Side-chain changes in a minibinder modelled against beta-mammal toxin Css2

A binder to beta-mammal toxin Css2, from the scorpion Centruroides suffusus, had to solve a problem of mixed chemistry. The site on this small protein placed aromatic and aliphatic side chains, on strands and loops, close to charged groups and polar backbone atoms. Covering nonpolar surface is generally favorable, but taking water away from a neighboring polar group is costly unless the binder supplies a new partner. All structures and outcomes described here were computed, and none was measured in an experiment.

Target sequence: KEGYLVSKSTGCKYECLKLGDNDYCLRECKQQYGKSSGGYCYAFACWCTHLYEQAVVWPLPNKTCN

Starting binder sequence: MSAEELARIAIRSFERGDYRRALRYAVRLFVRRAEELGEFSGGPPGFPKMSKREKESALRIVERFLRSKKRAPKLYKAVRAFLRRFLRRLQ

This is the structural model for those sequences.
């Protein structure tokens, strides 16, 4: 599974500027989803890869980022 | 308007110093062609087609960066590098 890294408290994506391979996004993806996950900066937001199927990704139901 | 036209307008706008216009056209290119041109975003080929909600979210992020004195110059640099790579790939 893969998808946008999401803040469970706000429903917002994690923002990034260095498109492509991105150390910040990789660290944040691993912190939320586990050591085996990958991370990229796509569309100025962190995208996590190699997620377990039950991983919660953007968008959250009934929660809209401002 | 074609992806090439959007990119050329964005580049010409950078050359004139009209950085807000350049960024608007770069984001339009990104939103329109992101799933077909994954390397613009740094994603793998065949990246899923962006939904309307995804496109709107990306535009809001860019607008927030533009309002930030600290982040706006970094955004311009990243987008310019991105456009140069895109135009090289089109030849």
């Amino acid at each position: 599974k893969e998808g946008y890294l999401v803040s469970k408290s706000t429903g917002c994506k994690y923002e990034c500027l260095k498109l492509g391979d991105n150390d910040y996004c990789l660290r944040e993806c691993k912190q939320q989803y586990g050591k085996s996950s990958g991370g990229y900066c796509y569309a100025f937001a962190c995208w996590c890869t190699h997620l377990y199927e039950q991983a919660v990704v953007w968008p959250l139901p009934n929660k809209t980022c401002n | 308007m074609s992806a090439e036209e959007l990119a050329r307008i964005a580049i010409r706008s950078f050359e004139r110093g009209d950085y807000r216009r350049a960024l608007r056209y770069a984001v339009r290119l990104f939103v329109r062609r992101a799933e077909e041109l994954g390397e613009f975003s740094g994603g793998p080929p065949g990246f899923p087609k962006m939904s309307k909600r995804e496109k709107e979210s990306a535009l809001r992020i860019v607008e927030r960066f533009l309002r930030s004195k600290k982040r706006a110059p970094k955004l311009y640099k990243a987008v310019r590098a991105f456009l140069r790579r895109f135009l090289r790939r089109l030849q």

The starting binder met the toxin through helices 2, 3 and 4 and the loop between helices 2 and 3. Each variant was made from, and compared with, the best design up to that point, called the reference. Target residues are labelled as the toxin's throughout, and all other residues belong to the binder.

1. S41M replaced a serine at the end of helix 2 that lay against toxin Y42. The variant scored above the starting design and became the reference. M41 kept that contact, added packing against toxin A43 and formed a backbone-to-backbone hydrogen bond with it. The adjoining loop also shifted: P45 met toxin Y40, and P48 replaced F47 against toxin Y42. The longer nonpolar side chain probably helped seat this segment on the aromatic surface.

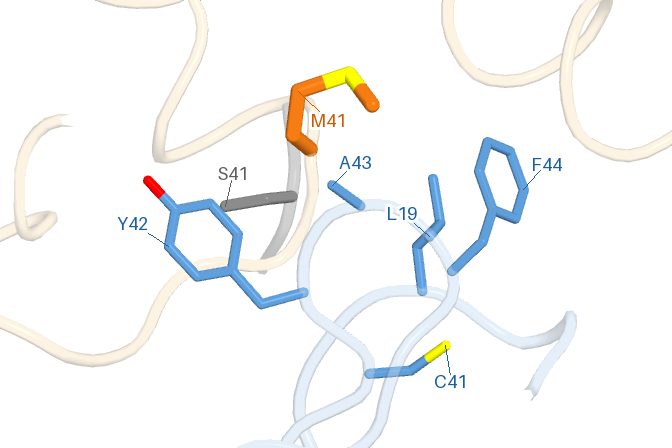
S41M near toxin Y42, A43 and F44, with the old side chain in gray, the new one in orange and toxin residues in blue. Here and below, any dashes link polar atoms that lie close in one sampled model; only those that persist from model to model count as bonds in the text.

2. M50Y/E54W/F65N/A78L altered the loop and helices 3 and 4. M50 had rested on toxin Y42 and A43, E54 on toxin Y4 and W58, and F65 on toxin E15, L17 and F44, while A78 grazed toxin L17 and F44. This combination came out far behind in the prediction, and no reliable binding arrangement was found. A polar asparagine facing nonpolar surface, or crowding by the three enlarged side chains, could have been responsible.

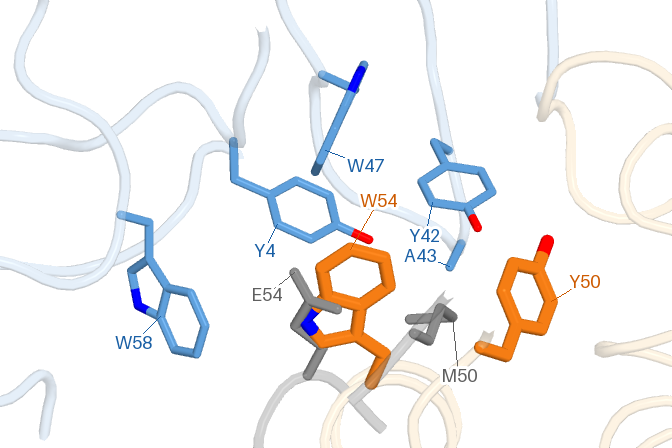
E54W and M50Y with toxin Y4, Y42, A43, W47 and W58.

3. R53A shortened a helix 3 arginine that lay across toxin W58 and P59. The variant scored about level with the reference and was not kept. A53 only brushed toxin W58, while E54 gained a hydrogen bond to toxin Y4 and R60 gained one to the backbone of toxin N66. Either the arginine's packing contributed little or the new contacts compensated for it.

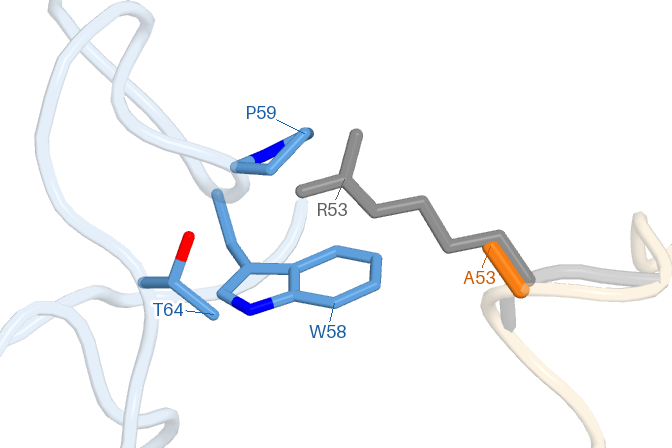
R53A beside toxin W58, P59 and T64.

4. G42E/P48G/I61S/S68E changed three loop positions and one in helix 3. G42 had skimmed the toxin around its L19 and Y42, and P48 had packed against toxin Y42 and W47, with a backbone hydrogen bond to the former. I61 had touched toxin E15, and S68 had no persistent partner. The variant scored far below the reference and could not be placed on the toxin with confidence. A more flexible loop and the loss of the isoleucine's bulk were both plausible causes.

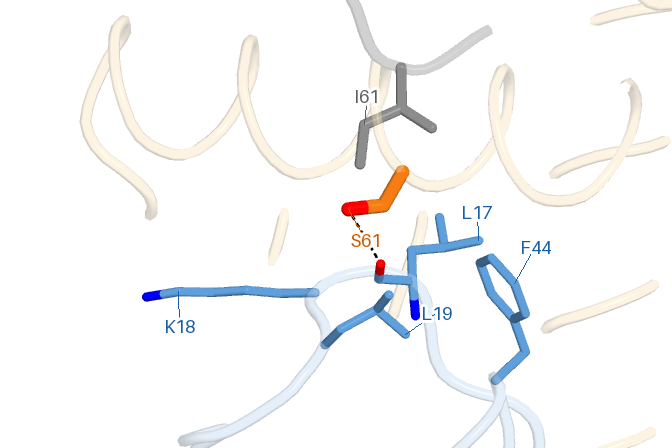
I61S with toxin L17, K18, L19 and F44, the reference binder superimposed on the variant's pose.

5. P44I/R64K replaced a loop proline that contacted toxin Y40, Y42 and W47, and a helix 3 arginine that formed a salt bridge with toxin E15. In the prediction the pair came out far behind, and its position on the toxin was uncertain. Lysine keeps the charge but lacks arginine's reach and hydrogen-bonding geometry, and a branched isoleucine may have distorted the loop. Neither effect was isolated.

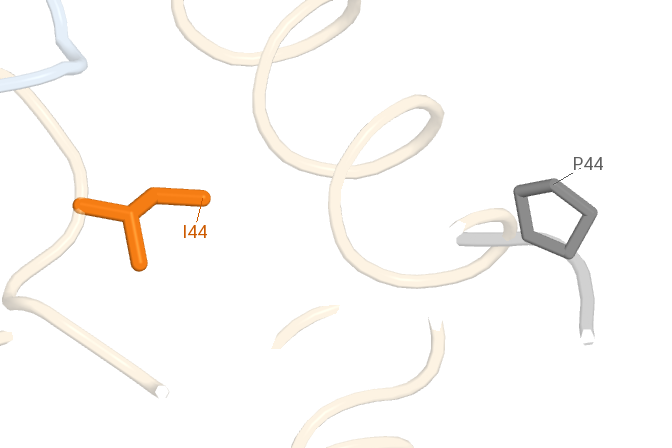
P44I, with the reference binder superimposed on the variant's pose.

6. R53E reversed the charge of the arginine lying on toxin W58 and P59. The prediction was essentially unchanged, and the reference stayed. E53 made only marginal contact with toxin W58, suggesting, as alanine had, that this position did not need a positive charge. M41 lost its packing and hydrogen bond with toxin A43 as F30 moved against that residue, so those contacts appeared replaceable.

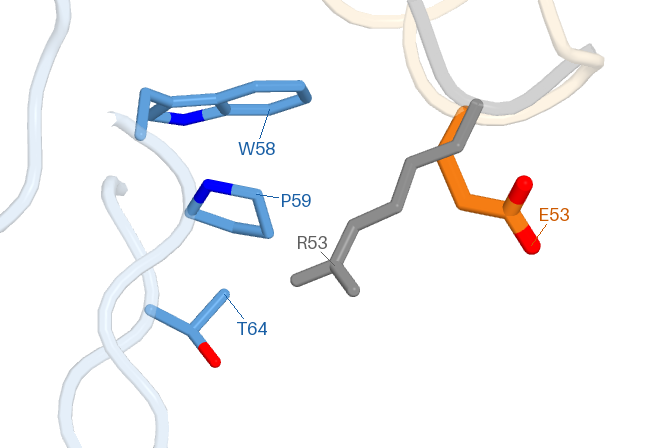
R53E beside toxin W58, P59 and T64.

7. F82W enlarged a helix 4 ring that lightly touched toxin L19. It scored below the reference and was dropped. W82 found no steady contact with the toxin, and P44 lost toxin Y40, Y42 and W47, the last two being taken up by F47. The larger ring may have altered the binder's own packing and thereby displaced the loop.

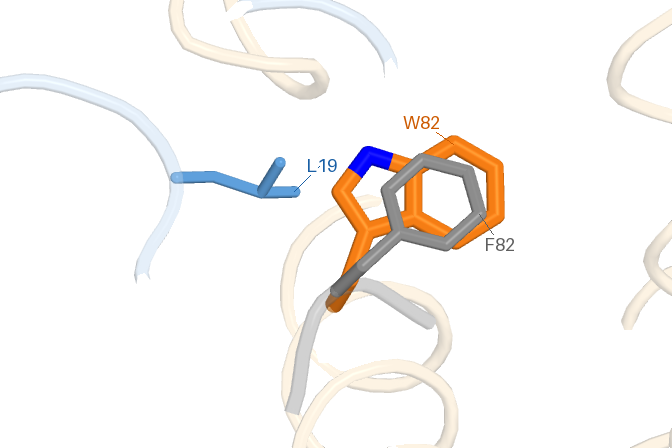
F82W with toxin L19.

8. S57A/F65R changed two residues of helix 3. S57 had hydrogen-bonded to toxin K13 and touched toxin W58, and F65 had covered toxin E15, L17 and F44. The variant came out far behind in the prediction, with no dependable model of the complex. Alanine could not supply the side-chain hydrogen bond, and arginine would have brought a charge against nonpolar residues despite the nearby glutamate. Either change may have caused the loss.

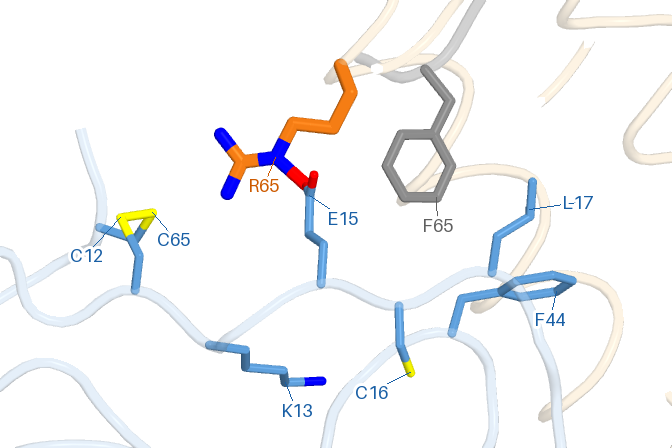
F65R with toxin K13, E15, L17 and F44.

9. P44R put a long, charged side chain in place of the proline on toxin Y40, Y42 and W47. It scored about the same as the reference and was not carried forward. R44 formed a salt bridge with toxin E2, F30 and M41 reached toxin L19, and M41 lost its hold on toxin A43. The new contacts apparently offset the old ones, so proline was not strictly required.

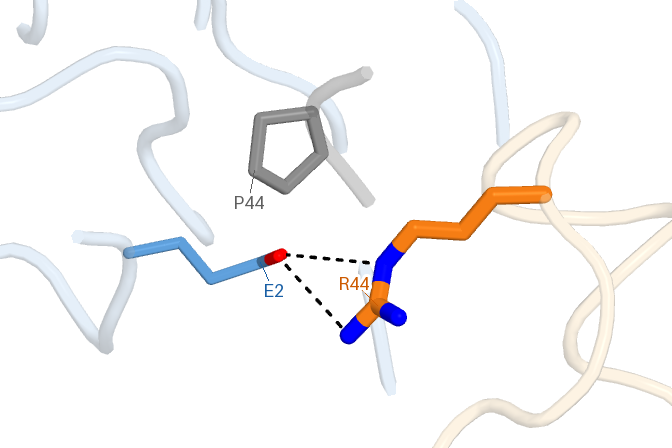
P44R with toxin E2, the reference binder overlaid on the variant's pose.

10. G43V added a branched side chain to a loop glycine that had glancing contact with toxin Y40 and Y42. This variant came out behind in the prediction and was set aside. V43 packed against toxin Y40, but M41 lost its contacts with toxin Y42 and A43. The glycine's small size or backbone freedom probably allowed a better fit of the loop as a whole.

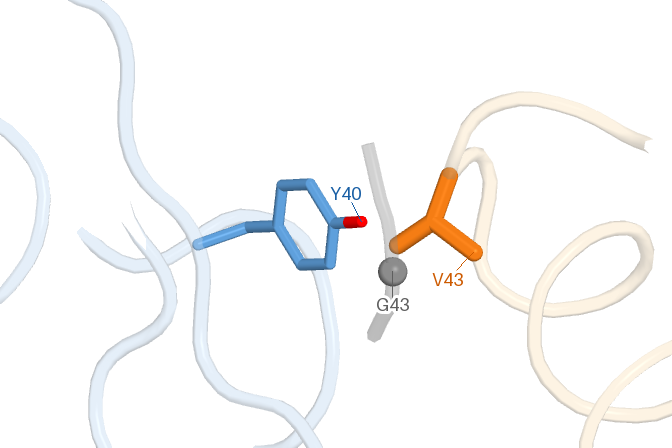
G43V with toxin Y40, the reference binder overlaid on the variant's pose.

11. R33H/F65M/K74Q/A78V spanned helices 2, 3 and 4. R33 had no steady partner on the toxin, F65 lay on toxin E15, L17 and F44, K74 touched toxin L17, and A78 just reached toxin L17 and F44. The variant scored far above the reference and replaced it, adding all four mutations to S41M. V78 now packed against toxin L17, L19 and F44, M65 kept toxin L17 and F44, and Q74 kept toxin L17. H33 made no lasting contact. A modestly larger valine beside a flexible methionine may have fitted the hydrophobic patch more closely, although no single mutation could be credited.

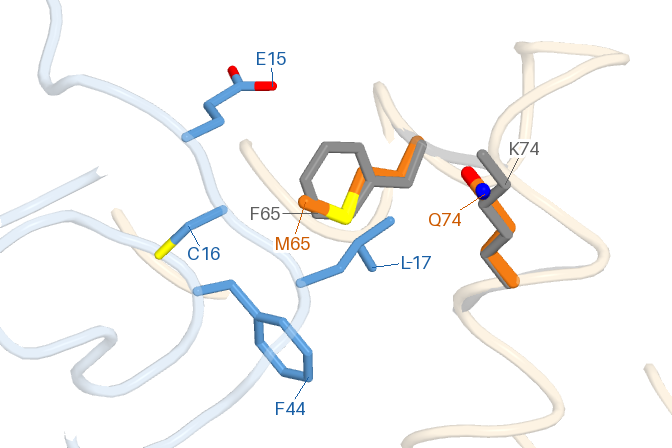
F65M and K74Q with toxin E15, C16, L17 and F44.

12. I61S, this time alone, replaced the helix 3 isoleucine that rested on toxin E15. It scored far below the reference, even though S61 still touched that glutamate and gained a hydrogen bond to it. The bond seemingly did not repay the loss of nonpolar bulk, and serine may also have weakened the helix. This mutation could therefore have contributed to the result of variant 4.

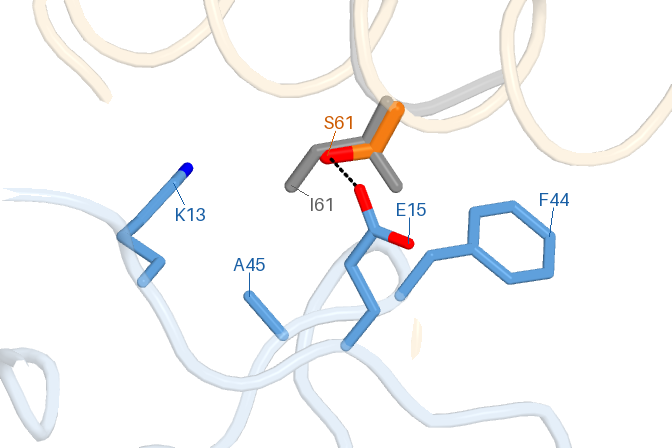
I61S with toxin K13, E15, F44 and A45.

13. M41V/G43W/M50W/V78F replaced both methionines on toxin Y42 and A43, the glycine skimming toxin Y40 and Y42, and the valine on toxin L17, L19 and F44. The set came out far behind in the prediction. V41 had no steady toxin contact, W43 spread over toxin G20, Y40, C41 and Y42, and W50 hydrogen-bonded to toxin Y42. F78 gained toxin K18 but lost toxin F44, and both P44 and P45 lost aromatic contacts. The large rings probably made their new contacts at the expense of the existing fit.

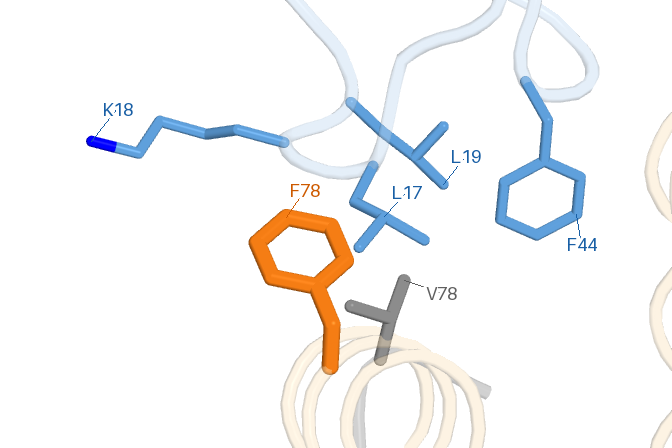
V78F with toxin L17, K18, L19 and F44.

14. M41R/G42F/P44F/E54W changed M41, which held toxin Y42 and A43, G42, which skirted the toxin near its L19 and Y42, and P44, which sat on toxin Y40, Y42 and W47. E54 had touched toxin W58 and hydrogen-bonded to toxin Y4. The variant scored far below the reference and gave no trustworthy binding geometry. Too much bulk in a closely fitting region was a possible cause, but no contacts were available to confirm it.

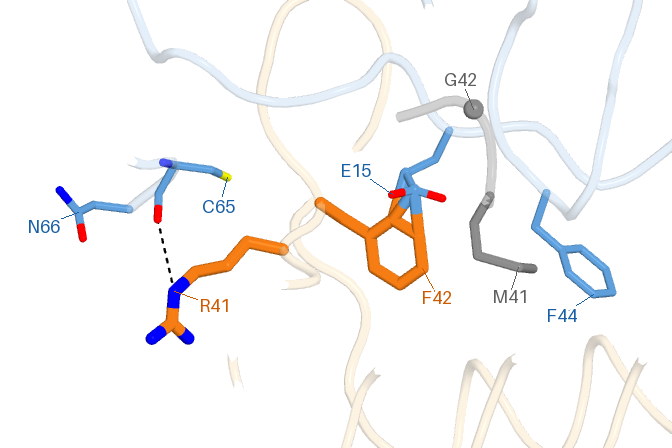
M41R and G42F with toxin E15, F44, C65 and N66, the reference binder superimposed on the variant's pose.

15. V79E introduced a carboxylate at a helix 4 position that only grazed toxin F44. In the prediction it came out far behind. E79 made the same faint contact, while P48 lost its packing on toxin Y42 and E54 its hydrogen bond to toxin Y4. These changes hardly explained so large an effect. A charge may have been poorly tolerated between the binder's helices, next to the hydrophobic patch.

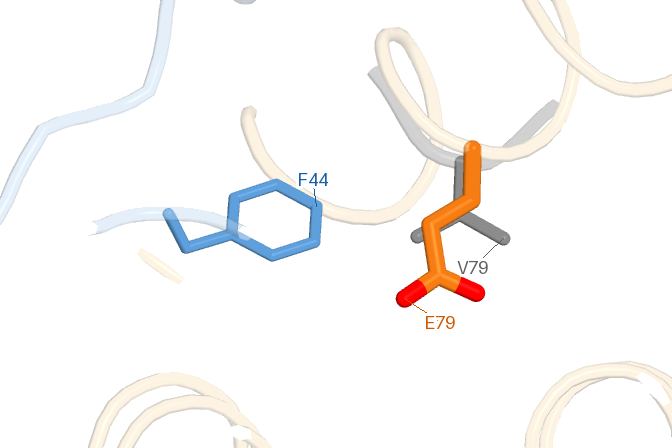
V79E with toxin F44.

16. R53A/A58T paired removal of the arginine on toxin W58 and P59 with a change to a helix 3 alanine that brushed toxin K13 and A43. The variant scored above the reference and was kept. T58 packed against toxin A43 and hydrogen-bonded to its backbone, M41 gained toxin F44, and A53 scarcely reached toxin W58. Because R53A alone had been neutral on an earlier reference, threonine was the likelier source of the gain, offering a hydroxyl to the backbone and a methyl group for packing. The hydrogen bond from E54 to toxin Y4 was lost and appeared dispensable.

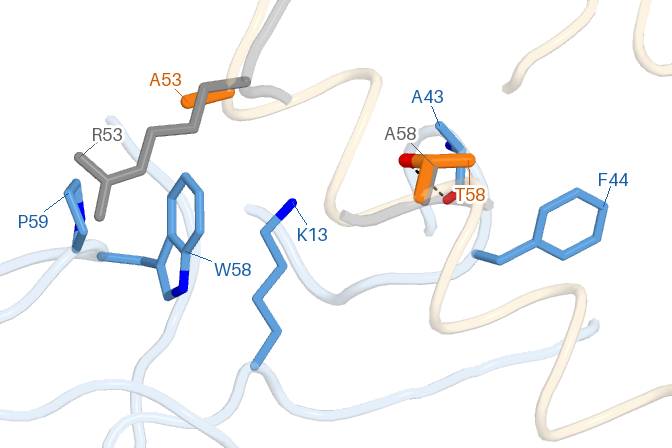
A58T and R53A with toxin K13, A43, F44, W58 and P59.

The best design overall was variant 16, which carried R33H/S41M/R53A/A58T/F65M/K74Q/A78V. It scored far above the starting binder, and its interface was predicted with confidence.

Final binder sequence: MSAEELARIAIRSFERGDYRRALRYAVRLFVRHAEELGEFMGGPPGFPKMSKAEKESTLRIVERMLRSKKRAPQLYKVVRAFLRRFLRRLQ

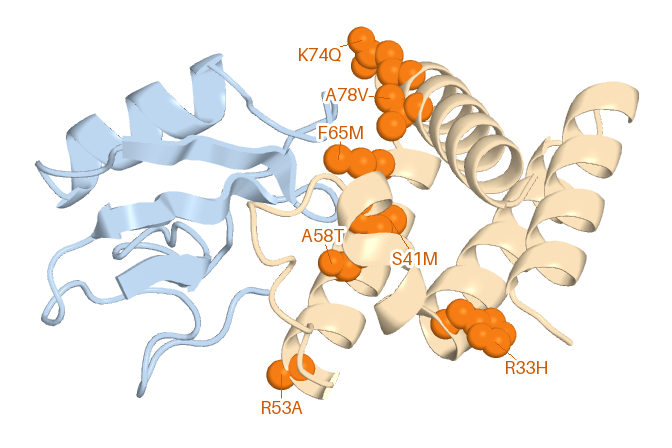
The whole final complex, with the toxin in pale blue, the binder in pale orange and side chains that differ from the start as orange spheres.

The predictions favored medium-sized nonpolar side chains over the patch formed by toxin L17, L19 and F44, supplied by V62, M65, L75 and V78. Over toxin Y40, Y42, A43 and W47, they favored methionine at position 41 and a compact loop, with glycine at 43 and contacts from P44, P45, P48 and M50. Polar groups in the best design had definite partners: S57 met toxin K13, T58 the backbone of toxin A43, and R64 and R71 toxin E15. Position 61 did much better with isoleucine than with serine, despite facing that same glutamate. Position 53 tolerated alanine or glutamate, and position 44 tolerated arginine. The predictions argued against valine at 43, glutamate at 79 and tryptophan at 82. Less certainly, since these changes were tried only in combinations, they also disfavored polar or charged residues at 65, side chains larger than valine at 78, and added aromatic bulk in the loop.